The target was the pyocin activator protein PrtN from Alteromonadaceae.

Target sequence: MENITLSLLANFGSVIIPFKDIVDKYFNISFDTAVSQAKAGYISLDIFRLTNRQKAPYLVHVDDLSQLLQSKRQEASDNLYELTSTL

Starting nanobody, numbered sequentially like the target: QVQLVESGGGSVQAGGSLRLSCAASGSSSAYKLYGWFRQAPGKEREGVAALDDYRGITYYADSVKGRFTVSLDNAKNTVYLQMNSLKPEDTALYYCAAGYLPGNGILLPDRYKYWGQGTQVTVSA

The two are predicted to dock like this:
Amino acid sequence: MENITLSLLANFGSVIIPFKDIVDKYFNISFDTAVSQAKAGYISLDIFRLTNRQKAPYLVHVDDLSQLLQSKRQEASDNLYELTSTL
Amino acid sequence: QVQLVESGGGSVQAGGSLRLSCAASGSSSAYKLYGWFRQAPGKEREGVAALDDYRGITYYADSVKGRFTVSLDNAKNTVYLQMNSLKPEDTALYYCAAGYLPGNGILLPDRYKYWGQGTQVTVSA
Repeated sequence: MENITLSLLANFGSVIIPFKDIVDKYFNISFDTAVSQAKAGYISLDIFRLTNRQKAPYLVHVDDLSQLLQSKRQEASDNLYELTSTL
Repeated sequence: QVQLVESGGGSVQAGGSLRLSCAASGSSSAYKLYGWFRQAPGKEREGVAALDDYRGITYYADSVKGRFTVSLDNAKNTVYLQMNSLKPEDTALYYCAAGYLPGNGILLPDRYKYWGQGTQVTVSA
């Protein structure tokens, strides 16, 4: 288990995390906007519900959040490297 | 900087098969998404197939499901698109792409940072 996944588990307290908690912590957009963006693929997280009830929360697996964060960090690192590699 | 070089395009009759190759090279550390896109004249570039190497999952546009197969040869750093039962509607410039952001929407061009120059596929009736 990667260190970032362990940190996320400690912070959120669960392997299955309510998407709202992720939005509140990491995104500066409304929850409804975040749900629309995730369904459309603009937020790279697979959101799901355990039931078809209207009130059922949207959920995210901690491994998917970990992969998103690592991917964003790696992309930022590569962008900086490419910018600073010019002689 | 990642470089992607496509090959294997050409002309084929409807019902035929082609295999596209995309050789990846460069100093990038950890791109794990590979995608195939296509663009016909006058149309927007559309996702055809993608491979999410983080999860070991492949994705296909509905128009190609059952006919196209994407695969990766890690030893050669080469991504393949096997195209069977080709139709005239498959005629397009085909692009290989590589990116970082796994999950839903991996058939969207915005997921991909690096792009090849494209290889032409022409399917005659």

All structures and binding effects here were computed, and only experiments could confirm them.

The first variant combined Arg55→Lys in CDR2 with Gly103→Asn and Lys113→Arg in CDR3. Of the starting design and this variant, the better predicted binder was the variant, by far. Asn103 hydrogen-bonded to the target's Ser44, which glycine had only grazed. Arg113 preserved the hydrogen bond to target Asn79 and salt bridge to Glu82, while Lys55 paired with Asp46 but let go of Asp64. The pose also shifted, bringing the binder's Tyr31 onto target Gln74, so no single substitution could be credited. This variant became the template, the design on which further substitutions were made.

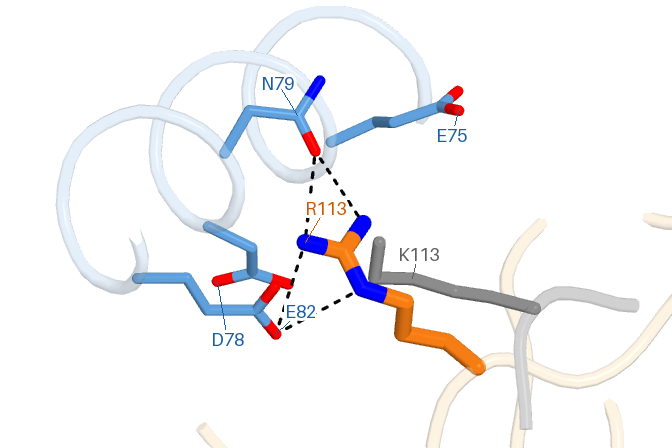
Lys113→Arg beside target Glu75, Asp78, Asn79 and Glu82, with the old side chain gray, the new one orange and target residues blue. The close-ups each come from a single predicted structure, whose polar contacts are dashed; the text counts only contacts that most of the models share.

When Ser27→Gly, Tyr31→Trp and Lys32→Tyr were applied to CDR1, predicted binding weakened sharply, and the nanobody could no longer be placed reliably. Tyr31 had lain against target Gln74 and Asp78 and hydrogen-bonded to both, while Lys32 had rested on Gln67. Tryptophan is bulkier than tyrosine and lacks its hydroxyl, which may have spoiled that fit.

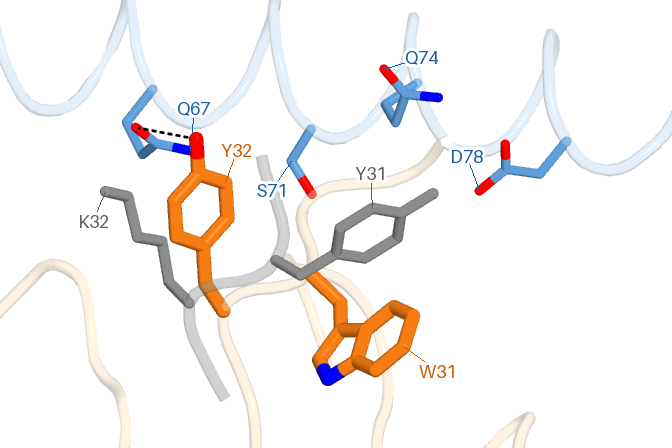
Tyr31→Trp and Lys32→Tyr near target Gln67, Ser71, Gln74 and Asp78.

Taken together, Tyr100→Leu, Asn103→Ile and Arg113→Glu in CDR3 appeared strongly to disfavor modelled binding. No dependable pose emerged. Leucine and isoleucine could not reproduce the side-chain hydrogen bonds to target Asp78 and Ser44, and glutamate put a negative charge where arginine had paired with Glu82. Any of these could have been costly.

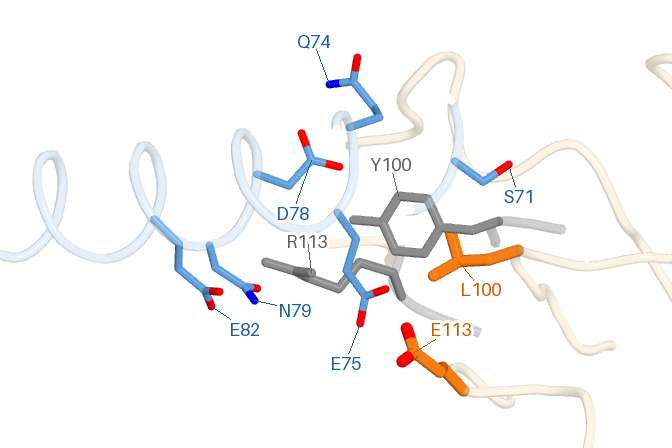
Tyr100→Leu and Arg113→Glu with target Gln74, Glu75, Asp78, Asn79 and Glu82.

Between the template and a variant carrying Asn104→Lys, Ile106→Gln and Tyr114→Phe in CDR3, the better predicted binder was the variant. The substituted residues did not explain why. Lys104 gave up asparagine's hydrogen bonds to the backbone of target Ala40 and Gly41, Phe114 stayed against Asp78 without tyrosine's hydrogen bond, and position 106 had no lasting contact. However, the binder's Leu101 and Asn103 gained backbone-mediated bonds to target Ile43 and Ser44, so CDR3 may have settled better against that loop. This became the template.

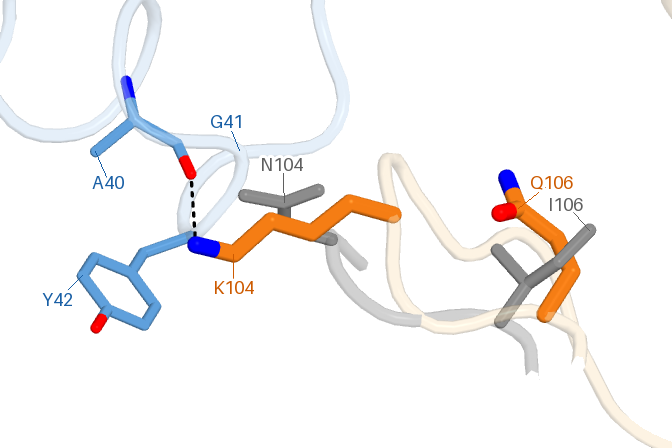
Asn104→Lys and Ile106→Gln by target Ala40, Gly41 and Tyr42.

With Ser28→Thr and Ala30→Tyr in CDR1 and Ile57→Gly in CDR2, predicted binding stayed about the same. Thr28 lost serine's hydrogen bond to target Gln74, Tyr30 leaned on Gln74 as alanine had, and position 57 stayed out of contact. Elsewhere, gains such as a salt bridge from binder Lys55 to target Asp64 seemed to offset losses along CDR3. The template was kept.

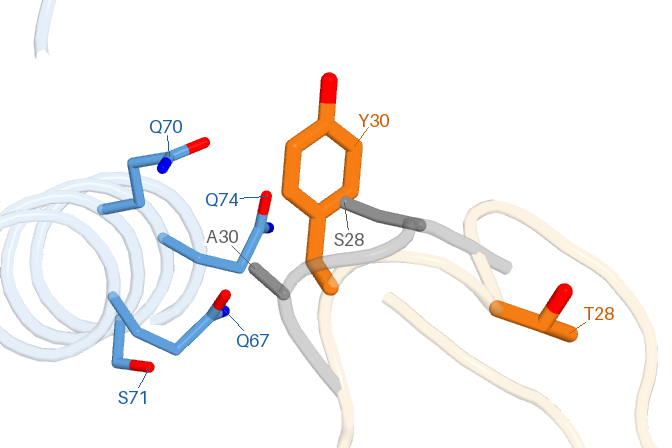
Ala30→Tyr and Ser28→Thr near target Gln67, Gln70, Ser71 and Gln74.

As a set, Ala30→Gly, Tyr31→Trp and Arg113→His appeared highly unfavorable to predicted binding, leaving the complex without a trustworthy pose. Glycine removed the methyl group at target Gln74, and tryptophan again displaced the tyrosine that bonded to Gln74 and Asp78. Histidine, short and mostly uncharged, was probably a poor partner for target Glu82.

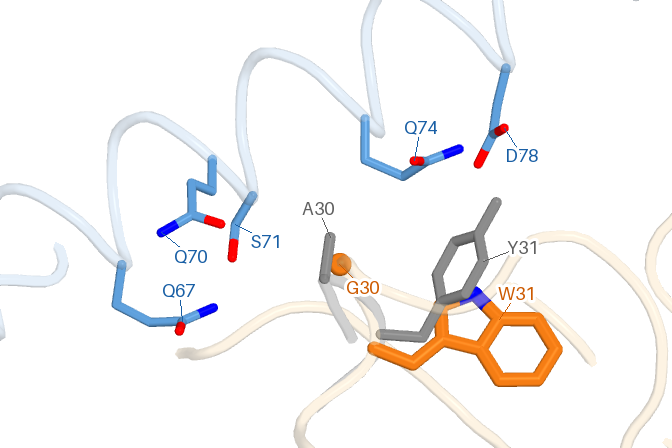
Tyr31→Trp and Ala30→Gly with target Gln67, Ser71, Gln74 and Asp78.

The next variant joined Ser27→Asp and Ala30→Tyr in CDR1 to Pro102→Ala and Arg111→Lys in CDR3. It was predicted to bind better than the template. Contacts at these positions hardly changed: Tyr30 rested on target Gln74, Ala102 brushed Ser44, and the other two held nothing steadily. The binder's Asn103, though, exchanged its contacts with target Gly41 and Ile43 for hydrogen bonds to Asp46 and the Leu45 backbone. Removing the neighboring proline might have freed it to move, but that substitution was not isolated. All four were carried forward.

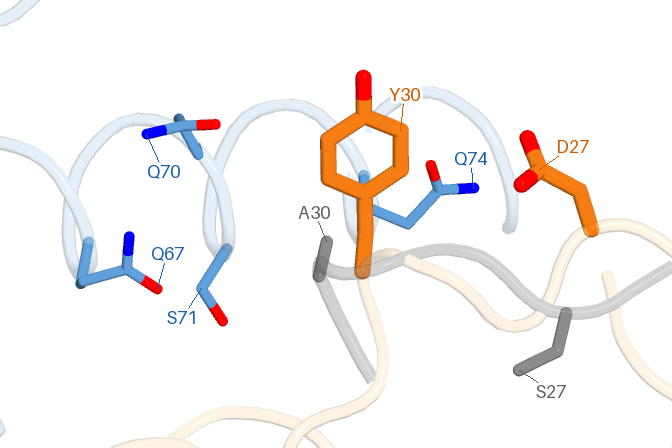
Ala30→Tyr and Ser27→Asp near target Gln67, Gln70, Ser71 and Gln74.

When Tyr31→Leu, Leu101→Val and Asn103→Asp were introduced, expected binding fell steeply, and the pose became uncertain. Leu101 had lain against target Gln67 and Leu68, which the shorter valine might not reach. Aspartate replaced an amide that bonded to target Asp46 with a like charge, inviting repulsion, and position 31 lost its hydroxyl.

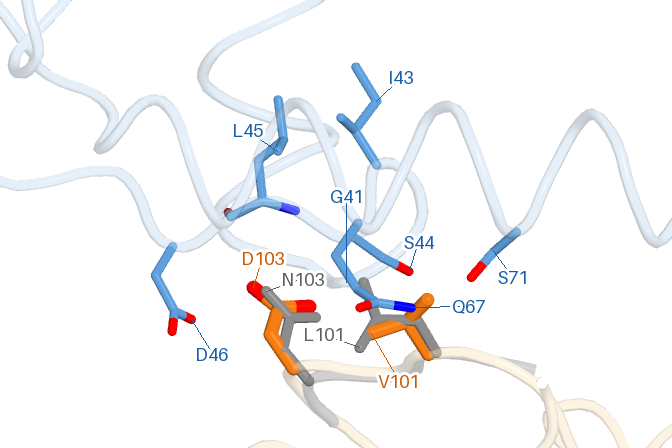
Asn103→Asp and Leu101→Val with target Ser44, Leu45, Asp46, Gln67 and Ser71.

Together, Asp27→Ser, Tyr31→Ile and Asn103→Gly appeared to work heavily against modelled binding. Position 27 made no steady contact either way, but Ile31 lost tyrosine's hold on target Gln74 and Asp78. Gly103 offered a backbone bond to Ser44 in place of asparagine's bonds to Leu45 and Asp46. The likely cost was loosening the grip on the target's helix and loop at once.

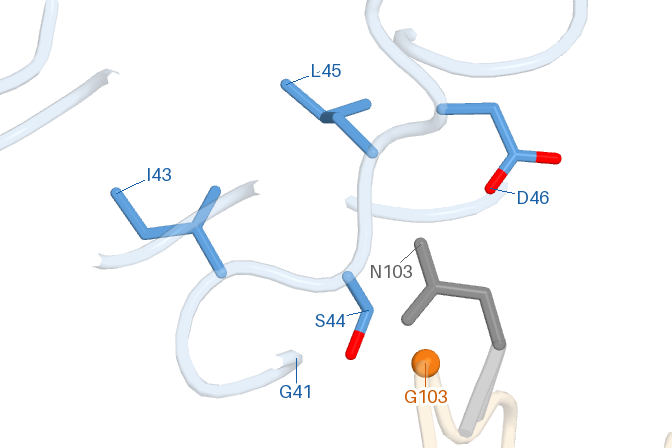
Asn103→Gly beside target Gly41, Ile43, Ser44, Leu45 and Asp46.

Of the template and a variant with Lys32→Arg, Tyr100→Phe and Asn103→Gln, the template was much the better predicted binder. Gln103 retained the bonds to target Leu45 and Asp46, and Arg32 only skimmed Gln67, as lysine had. Phe100 stayed against Glu75 but lost Gln74 and the hydrogen bond to Asp78, while the binder's Tyr31 and Leu101 also shed contacts. This suggested that the hydroxyl at position 100 helped seat the binder, although the longer Gln103 could also have disturbed it.

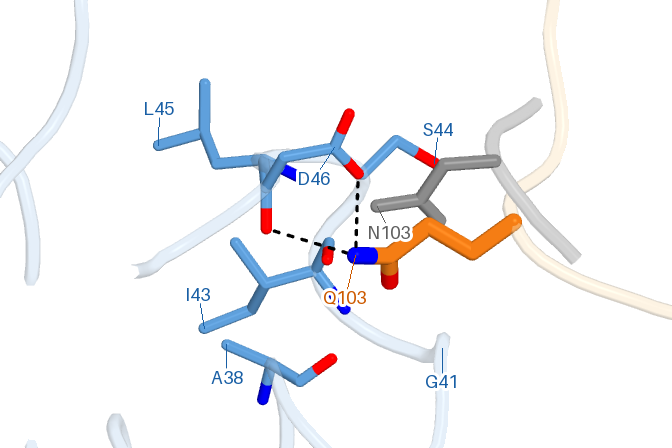
Asn103→Gln with target Gly41, Ser44, Leu45 and Asp46.

Applying Tyr30→Phe, Lys55→Ile, Tyr100→Trp and Arg113→Tyr greatly weakened predicted binding and left no convincing pose. Isoleucine and tyrosine removed the positive charges that had met target Asp46 and Glu82. Tryptophan could scarcely copy the geometry of Tyr100's bond to target Asp78. With so much altered, the effect of Phe30 at target Gln74 was unreadable.

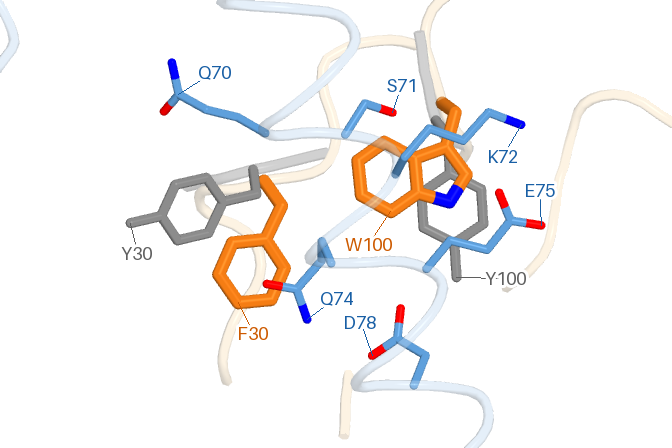
Tyr100→Trp and Tyr30→Phe, overlaid on the template's pose, near target Gln70, Gln74, Glu75 and Asp78.

In combination, Tyr30→Leu, Tyr31→Ile and Lys111→Arg appeared very damaging to computed binding, and the binder's placement was again unresolved. Lys111 had made no persistent contact, and earlier templates had tolerated arginine there. Suspicion therefore fell on CDR1, where aliphatic side chains could not supply Tyr31's hydrogen bonds to target Gln74 and Asp78.

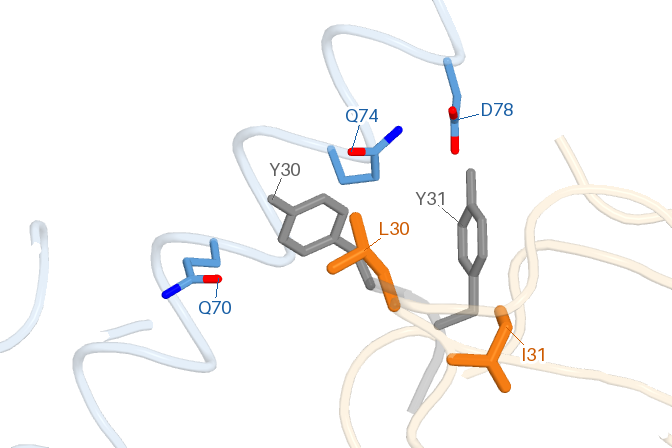
Tyr31→Ile and Tyr30→Leu by target Gln70, Gln74 and Asp78.

Set against a variant bearing Lys32→Arg, Leu101→Arg and Arg113→Gly, the template was by far the better predicted binder. The variant found no reliable pose. Lys32 had only grazed target Gln67, but Arg101 put a long, charged group where leucine had met Gln67 and the hydrophobic Leu68. Glycine also removed the side chain that engaged target Asn79 and Glu82. Either change was a plausible cause.

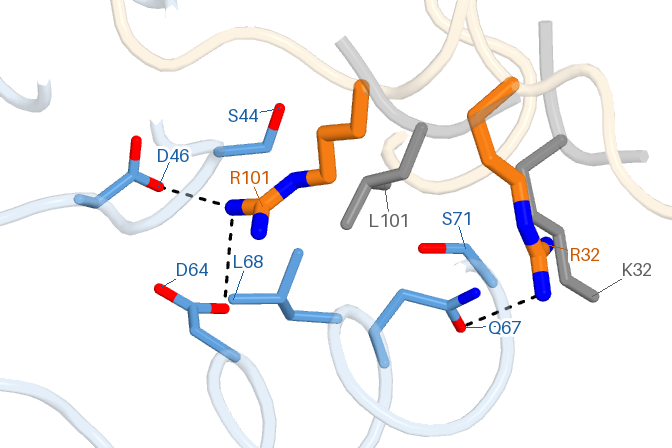
Leu101→Arg and Lys32→Arg with target Ser44, Asp46, Asp64, Gln67 and Leu68.

When Tyr31→Met, Tyr54→Leu and Ala102→Ser were made, predicted binding weakened. In CDR2, Tyr54 had hydrogen-bonded to target Asp64 and the backbone of Asp63 and Asp64; leucine kept only the packing against Gln67. Met31 came away from Gln74 and Asp78, while Ser102 remained marginal at Ser44. New CDR3 contacts with the target loop apparently did not make up for the two tyrosines.

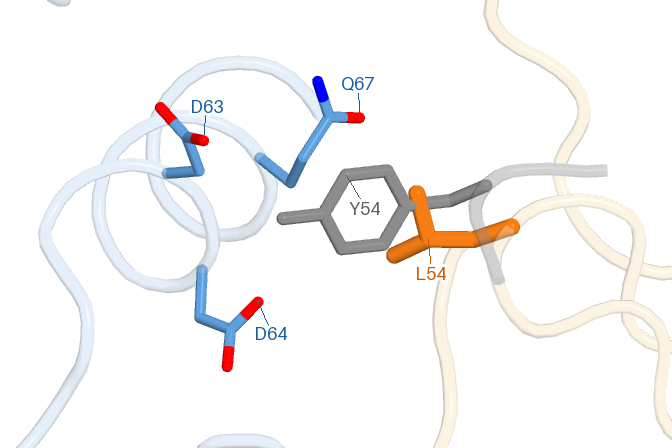
Tyr54→Leu beside target Asp63, Asp64 and Gln67.

Taken as a group, Tyr30→Gly, Asn103→Tyr and Phe114→Leu appeared to disfavor predicted binding. Tyr103 spread over target Ser44, Leu45 and Asp46 and still bonded to Asp46, but missed the Leu45 backbone. Gly30 barely reached Gln74, and Leu114 left Asp78. These losses seemed to outweigh new hydrogen bonds from the binder's Lys32 to target Gln67 and Gln70.

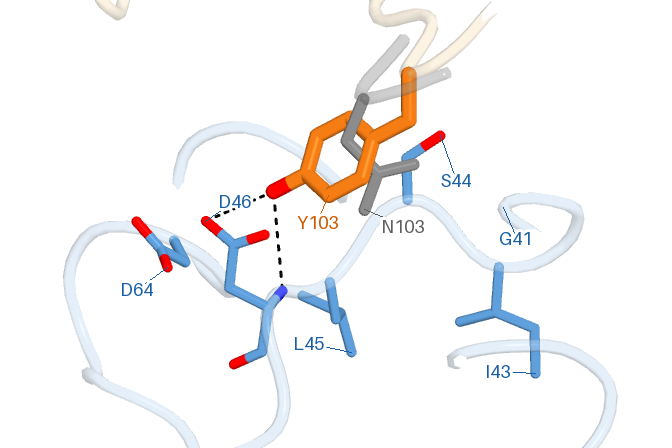
Asn103→Tyr with target Ser44, Leu45, Asp46 and Asp64.

Between the template and a variant with Tyr54→His, Tyr100→Arg and Lys104→Arg, the predictions overwhelmingly preferred the template. The variant could not be positioned with confidence. Histidine may have been too short for Tyr54's bonds to target Asp63 and Asp64. Arg100 suited nearby Glu75 and Asp78 in charge, but lacked the ring that had lain against Gln74 and Glu75. The effect of replacing Lys104, at target Ala40 and Gly41, could not be separated.

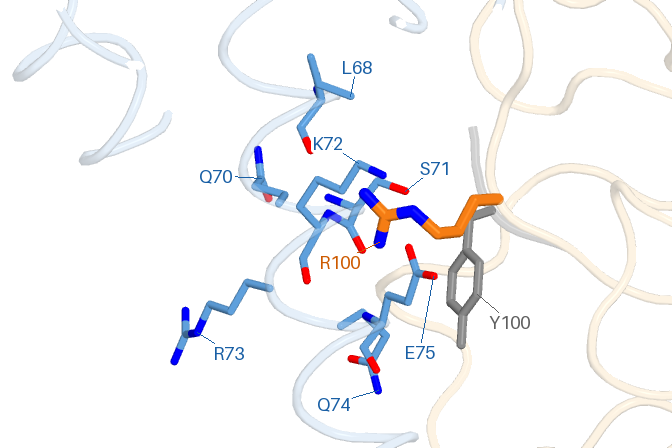
Tyr100→Arg, overlaid on the template's pose, near target Ser71, Lys72, Gln74 and Glu75.

When Ser28→Thr, Ile57→Gly and Gly105→Leu were applied, predicted binding strengthened. Leu105 in CDR3 settled against target Tyr42, giving its ring a hydrophobic partner where glycine had made no steady contact. Thr28 and Gly57 stayed clear of the target, and binder Lys55 regained its salt bridge to target Asp64. Those two substitutions had appeared in the earlier neutral variant, making Leu105 the likeliest contributor, though it was never tested alone. All three were kept.

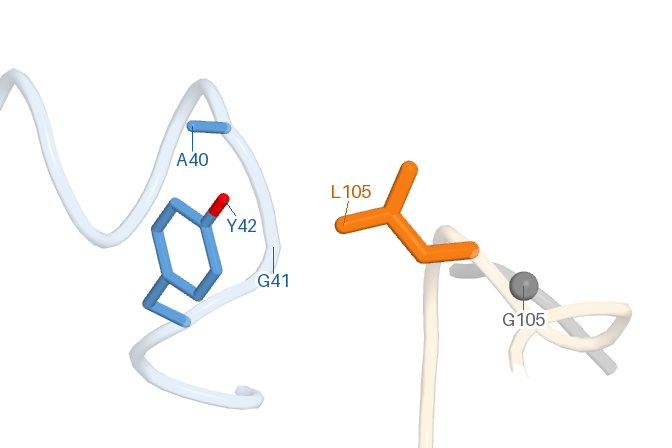
Gly105→Leu beside target Ala40, Gly41 and Tyr42.

That variant was the best overall, with a confidently modelled interface and far better predicted binding than the starting nanobody.

Final sequence: QVQLVESGGGSVQAGGSLRLSCAASGDTSYYKLYGWFRQAPGKEREGVAALDDYKGGTYYADSVKGRFTVSLDNAKNTVYLQMNSLKPEDTALYYCAAGYLANKLQLLPDKYRFWGQGTQVTVSA

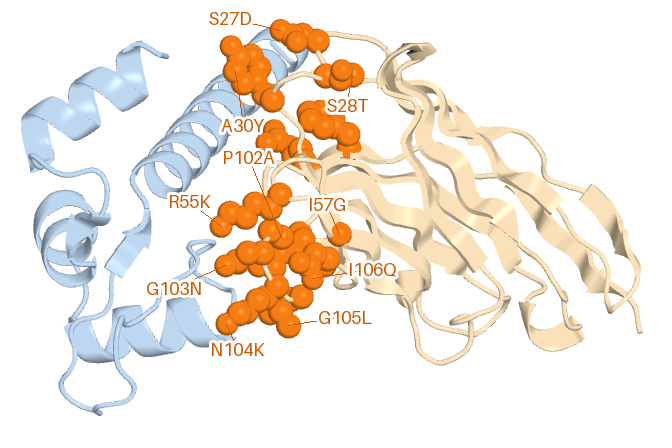
The final complex, with the target pale blue, the binder pale orange and side chains differing from the start as orange spheres.

The predictions favored a binder that held both the target's polar helical surface and its Gly41–Asp46 loop. On the helical side, they favored tyrosines at binder positions 31, 54 and 100, combining ring packing with hydrogen bonds to target Gln74, Asp78, Asp63 and Asp64. They also favored positive side chains facing the target's acids, with Lys55 at Asp46 and Asp64, and Arg113 at Glu82. Leu101 suited target Gln67 and Leu68 while its backbone bonded to Ser44, and an aromatic ring at binder position 114 covered Asp78. Along the loop, the preference was for Asn103's compact amide at target Leu45 and Asp46, and probably a hydrophobic residue at position 105 against Tyr42.

The predictions argued against replacing those three tyrosines, even with other aromatics, removing the positive charge at 55 or 113, shortening or charging Leu101, or placing an acid opposite target Asp46 or Glu82. Binder positions 27, 28, 57 and 106 appeared more permissive. Because substitutions always came in groups, each of these preferences remained an inference.